# Reshaping a nanobody against CheR

The target is the chemotaxis protein methyltransferase CheR from Burkholderiales, or possibly one domain of it.

Target sequence: MSKPKRILVADDNRDAADSLAVVLEICGHETCVAYDGQQAVELAEEFGPDIVILDINMPVMDGYEAARSLRHLAGERLVLVAVTGVPMSETREKAADSGFDVHFTKPVELRDLEDAMRVK

Starting nanobody, numbered sequentially along the chain: QVQLVESGGGLVQAGGSLRLSCAASGRTFDIRFMGWFRQAQGKEREFVATILVTIGITYYTNSVKGRFTISRDDATNTVYLQMNSLKPEDTAIYYCAASNSLFIQGYLNPDRYKYWGQGTQVTVSS

Structure prediction before any mutation:
Amino acid sequence: MSKPKRILVADDNRDAADSLAVVLEICGHETCVAYDGQQAVELAEEFGPDIVILDINMPVMDGYEAARSLRHLAGERLVLVAVTGVPMSETREKAADSGFDVHFTKPVELRDLEDAMRVK
Amino acid sequence: QVQLVESGGGLVQAGGSLRLSCAASGRTFDIRFMGWFRQAQGKEREFVATILVTIGITYYTNSVKGRFTISRDDATNTVYLQMNSLKPEDTAIYYCAASNSLFIQGYLNPDRYKYWGQGTQVTVSS
């Protein structure tokens, strides 16, 4: 692990969000969690993340809406990572149009996330 | 609203054991951490132990690792602190605390804990 990052993990599955955030915390990162897209956008203003990992399917505000808001708020410095349970072929273009930098299908491995953090 | 009720404090000889309980009632759905802080006379309140209730990960201050164990009964929303090999320096008022903080590292910070019990005295005599 090179440089500690500030990472927001957004997933409506609370166990999944907490588990990933704890693993990233063990890796030396500062982390917080959100359980829906609107919460993710609100927390991003307070937390100031370097990286946001978003599940696409979330209540209140889906991951595409959340990504557009986060890109607008934070610009190009933010790394937006999409994680979804649906095949990449169904979501890749919409994810790119929404401002995601990287897209994974679940389950995602920690090594792949670490590589994604280095995109910018 | 969440209410926390502690029990189990008392007087014990050094080397002895006590078990503290904290029962949570009310609107407990949003609770993320439940744990314990303590305050010795003339000192600031300090973190002792907490549990992240969703996945059961536990955190301890260094001075109690290996001696204290935190556990939770999900069915009763009750947290326990098993305190073994007690030392006179463990003497303090022990407070149960609960947090809805979304920041993982917030578990150490008493300002992130929204709900507090009344406290229970633990006295360890030499």

Every structure and binding outcome here is computed, not measured.

## CDR3 along the target strand

Q: Binder L102 pairs its backbone with target V33 and rests against target V33, Y35, Q39 and L43. Does L102R gain or lose affinity relative to the starting design, our first template?

A: Neither, by prediction, so the template stays. Arginine keeps the backbone pairing and all those neighbours except Q39, while nearby hydrogen bonds rearrange. Its long carbon stem probably stands in for leucine.

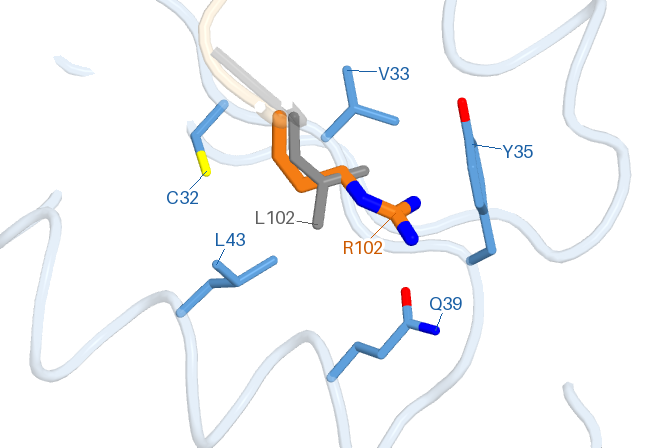
L102R beside target V33, Y35, Q39 and L43, with the old side chain gray, the new one orange and target residues blue. The close-ups each come from a single predicted structure, whose polar contacts are dashed; the text counts only contacts that most of the models share.

Q: Binder I55, in CDR2, lies against target D15, D18 and S19, while binder L102 sits by target V33 and Y35. Is binding gained or reduced with I55V/L102I?

A: Greatly reduced, in the prediction. No reliable bound arrangement emerges. A shorter side chain at 55 or branching near the backbone at 102 could spoil the fit, but this trial cannot separate them.

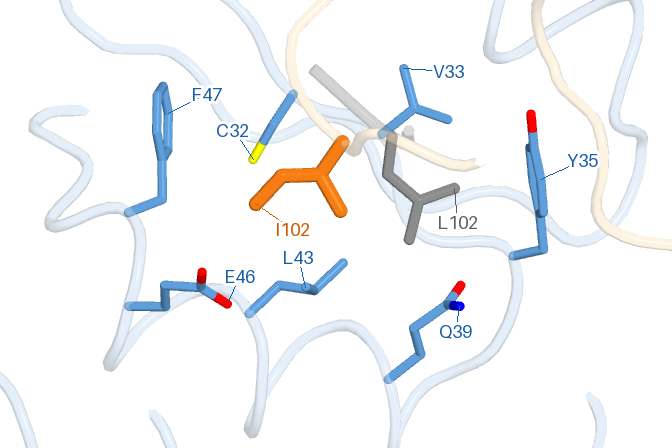
The L102I change, with target residues including V33, Y35, L43 and F47.

## CDR2 around target D18

Q: Binder T54 hydrogen-bonds to target D18. Would T54D make a stronger or weaker binder?

A: A much weaker one is predicted, with no dependable placement on the target. The likely cause is that aspartate replaces a hydrogen-bond donor with a negative charge beside the already negative D18.

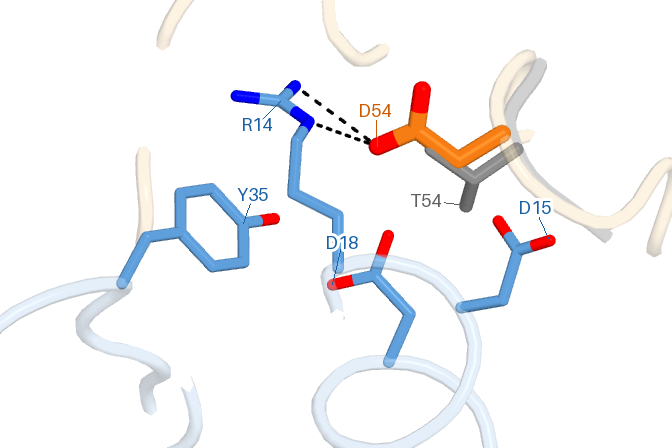
T54D beside target R14, D15, D18 and Y35.

Q: Binder L52 also leans on target D18. Does L52M damage the interface?

A: Yes, predicted binding suffers badly, and the complex cannot be modelled with confidence. Methionine is still hydrophobic, which suggests that leucine's branched shape matters here.

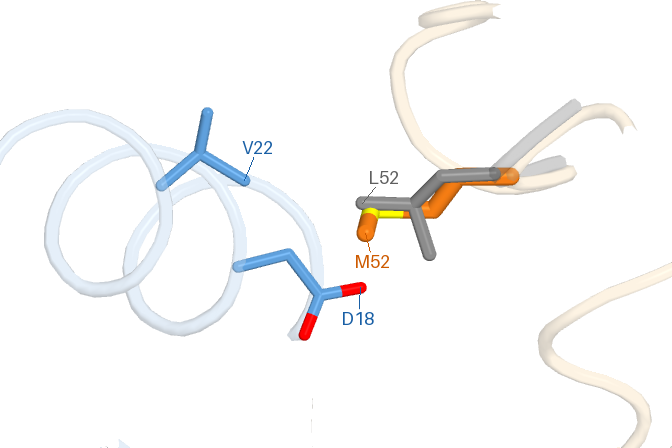
L52M with target D18 and V22.

## CDR3 and the target's glutamates

Q: Binder I104 touches target A21, E25 and T31, and pairs its backbone with T31. Does I104L improve recognition of the target?

A: Yes, predicted recognition improves, and I104L enters the template. Leucine keeps the backbone bond and now lies against target V22 and E25. Moving the branch point outward may suit the surface of this helix better.

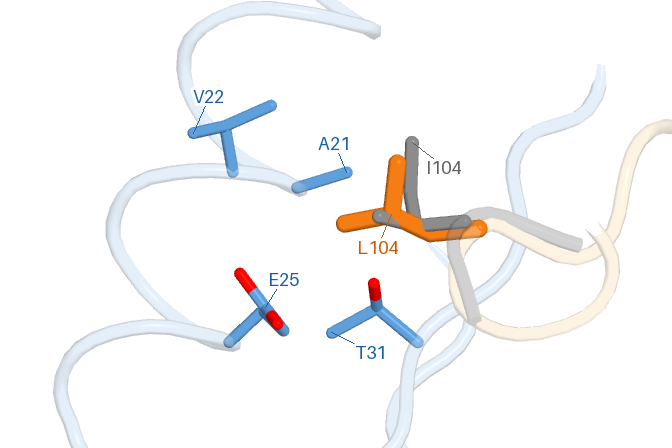
I104L among target A21, V22, E25 and T31.

Q: Binder R112 forms a salt bridge with target E46. Is binding enhanced by R112K?

A: No, computed binding is essentially unaltered, and the template keeps R112. Lysine only grazes E46, so that bridge seems to contribute little.

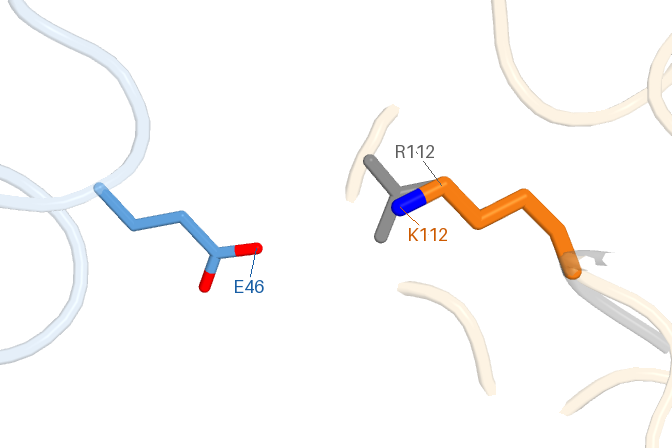
R112K next to target E46.

Q: Binder Q105 sits against target E25 and E30. Does Q105R lose or gain affinity?

A: It gains predicted affinity and joins the template. Arginine keeps both contacts and forms salt bridges with both glutamates, so complementary charge is the likely reason. Elsewhere, binder D30 gains a salt bridge with target R14, and binder F103 reaches target L43.

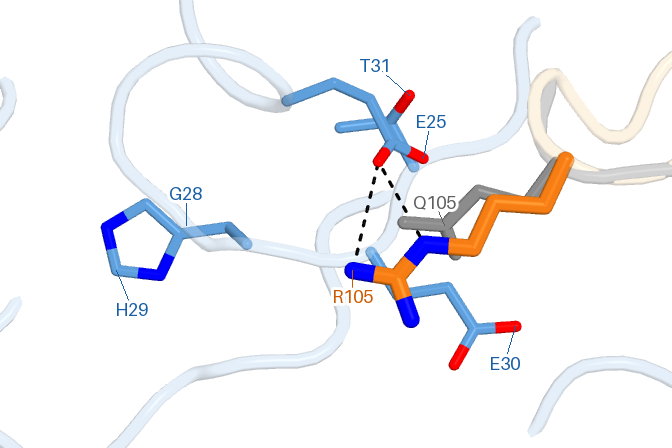
Q105R with target E25, H29, E30 and T31.

## The target helix and the neighbouring acidic patch

Q: In the current template, binder I55 covers target D15, D18 and V22. Is binding gained or reduced with I55P?

A: Sharply reduced, as modelled. Proline only brushes target S19 and V22. Binder T54 picks up a contact with target D15 but loses its hydrogen bond to target D18, and binder L52 loses D18 too. Proline's rigid ring probably distorts the loop.

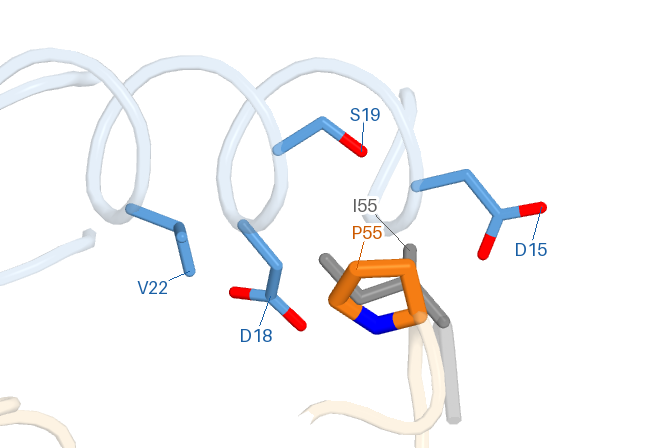
I55P beside target D15, D18, S19 and V22.

Q: Binder R105 bridges target E25 and E30. Would you call R105S a stronger or weaker binder?

A: Weaker, according to the prediction. Serine hardly reaches either glutamate, and the bridge from binder D30 to target R14 also disappears. A short, neutral side chain seems poorly matched to this acidic patch.

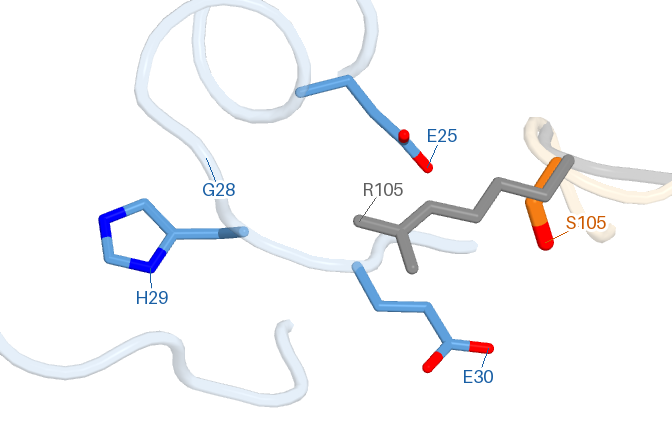
R105S with target E25, G28, H29 and E30.

Q: Binder L52 rests on target D18. Does L52G harm the interface?

A: Yes, binding is expected to suffer severely, and no trustworthy complex emerges. Glycine removes the side chain and loosens the backbone. Together with L52M, this suggests that the position needs both bulk and a particular shape.

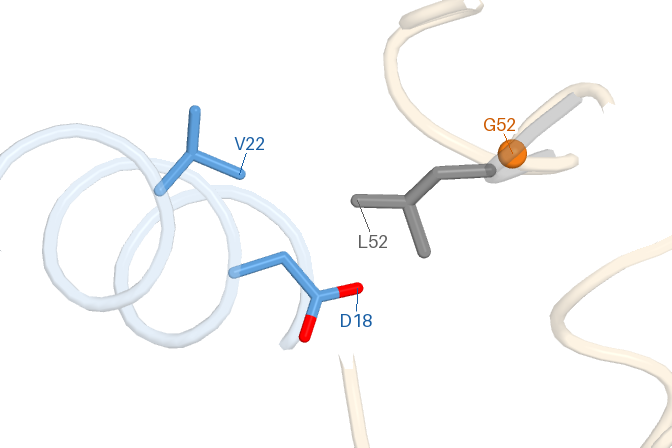
L52G laid onto the template's pose, with target D18 and V22.

Q: Binder Y59 makes only glancing contact with target V22. Does Y59F confer better recognition?

A: No, predicted recognition is unaffected, and Y59 stays. Phenylalanine has no consistent target contact, though binder R105 gains a hydrogen bond to the backbone of target H29. The tyrosine hydroxyl appears dispensable.

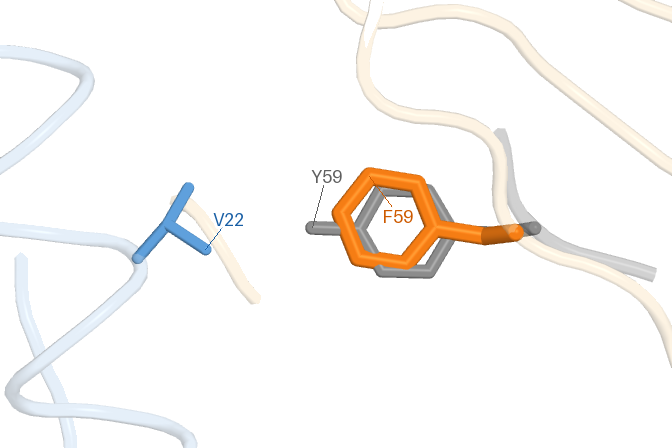
Y59F near target V22.

## CDR3 on the hydrophobic patch

Q: Binder L102 contacts target V33, Y35, Q39 and L43, while binder F103 contacts target C32, L43, E46 and F47. Is binding enhanced by L102R/F103V?

A: Yes, predicted binding is enhanced, and both changes enter the template. R102 keeps the backbone pairing and touches target V33, Y35 and L43, although it approaches the like-charged target R14. V103 settles against target C32 and F47.

Elsewhere, the backbone of binder F29 hydrogen-bonds to target R14, binder R32 meets target V33, and binder R105 bonds to the backbone of target H29. Binder D30 and R112 lose their salt bridges. The pair may let the nanobody seat itself better. L102R alone is neutral on the starting template, but F103V is untested alone, so neither can take sole credit.

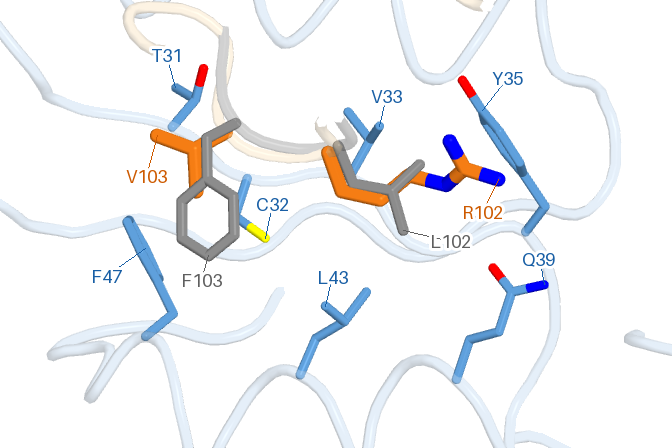
L102R/F103V with target residues including C32, V33, Y35, L43 and F47.

## Polar contacts in CDR2 and CDR3

Q: Binder R105 now touches target E25 and E30, with a salt bridge to E25 and a hydrogen bond to the backbone of target H29. Does R105H gain or lose affinity?

A: It loses predicted affinity. Histidine retains only the E30 contact, probably because it is shorter and mostly uncharged at neutral pH.

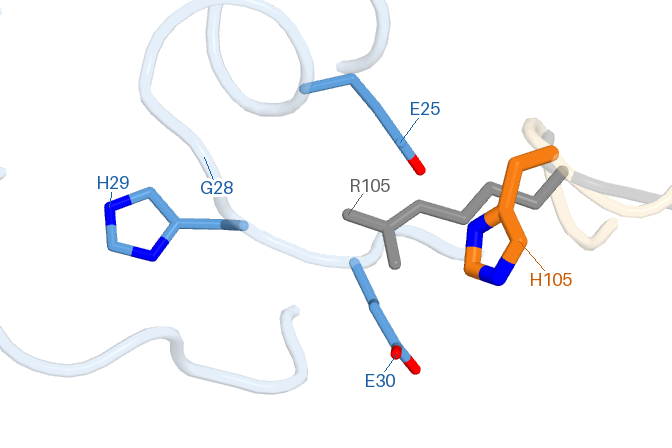
R105H beside target E25, G28, H29 and E30.

Q: Binder T54 touches and hydrogen-bonds to target D18, while binder K114 has no lasting target contact. Is binding gained or reduced with T54S/K114D?

A: Neither; modelled binding is about the same, and the template stands. Serine keeps the hydrogen bond with less packing, D114 likewise finds no steady partner, and binder F29 loses its bond to target R14. Set beside T54D, this suggests that the hydroxyl at 54 matters more than the methyl group.

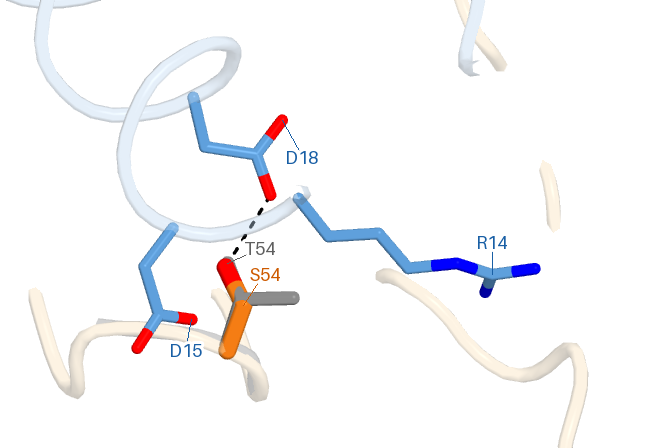
The T54S change, with target R14, D15 and D18.

Q: Binder R105 still engages target E25, H29 and E30. Would R105E give a stronger or weaker binder?

A: Far weaker, by prediction. Glutamate puts a negative charge close to target E25 and E30. Repulsion would explain why this loss exceeds those with serine and histidine.

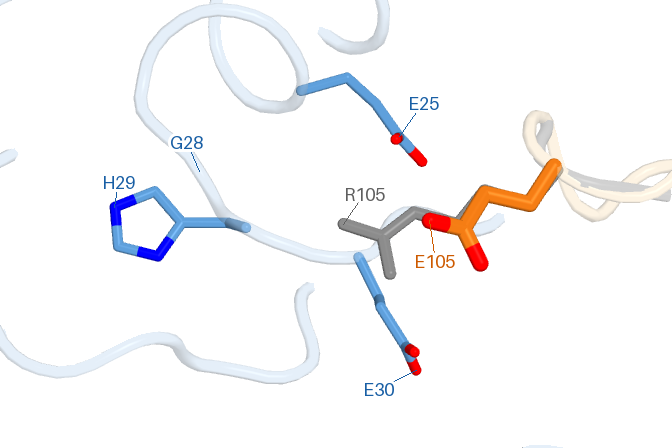
R105E facing target E25, G28, H29 and E30.

## The whole interface

The best design carries L102R/F103V/I104L/Q105R. It is predicted to bind far better than the starting nanobody, and its interface is modelled with confidence.

Final sequence: QVQLVESGGGLVQAGGSLRLSCAASGRTFDIRFMGWFRQAQGKEREFVATILVTIGITYYTNSVKGRFTISRDDATNTVYLQMNSLKPEDTAIYYCAASNSRVLRGYLNPDRYKYWGQGTQVTVSS

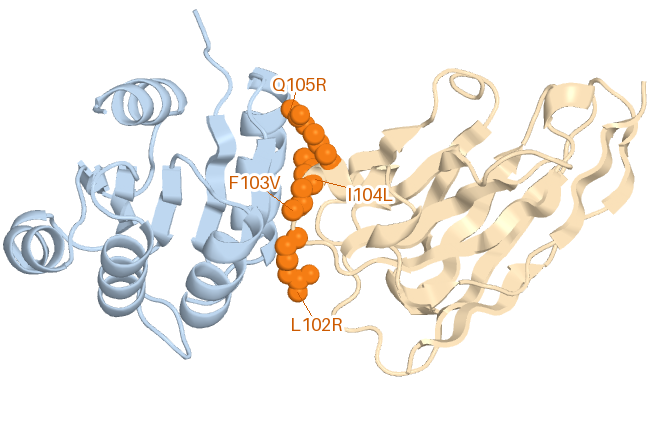
The final complex, with the target pale blue, the binder pale orange and side chains that differ from the start as orange spheres.

## What CheR wants from a binder

The predictions favor a CDR3 whose backbone pairs with target V33 and T31 through binder positions 102 and 104. Leucine is preferred over isoleucine at 104, beside the target helix, and arginine at 102 with valine at 103 suits the hydrophobic patch. At 105 they favor the reach and positive charge of arginine, facing target E25 and E30. Serine and histidine do worse there, and glutamate much worse.

In CDR2, the predictions favor preserving the fit around target D18, with leucine at binder position 52, a small hydroxyl-bearing side chain at 54 and isoleucine at 55. They argue against methionine or glycine at 52, aspartate at 54 and proline at 55. The changes tried at binder positions 59, 112 and 114 appear to matter little. In both loops, the predictions disfavor placing a negative charge against the target's acidic residues.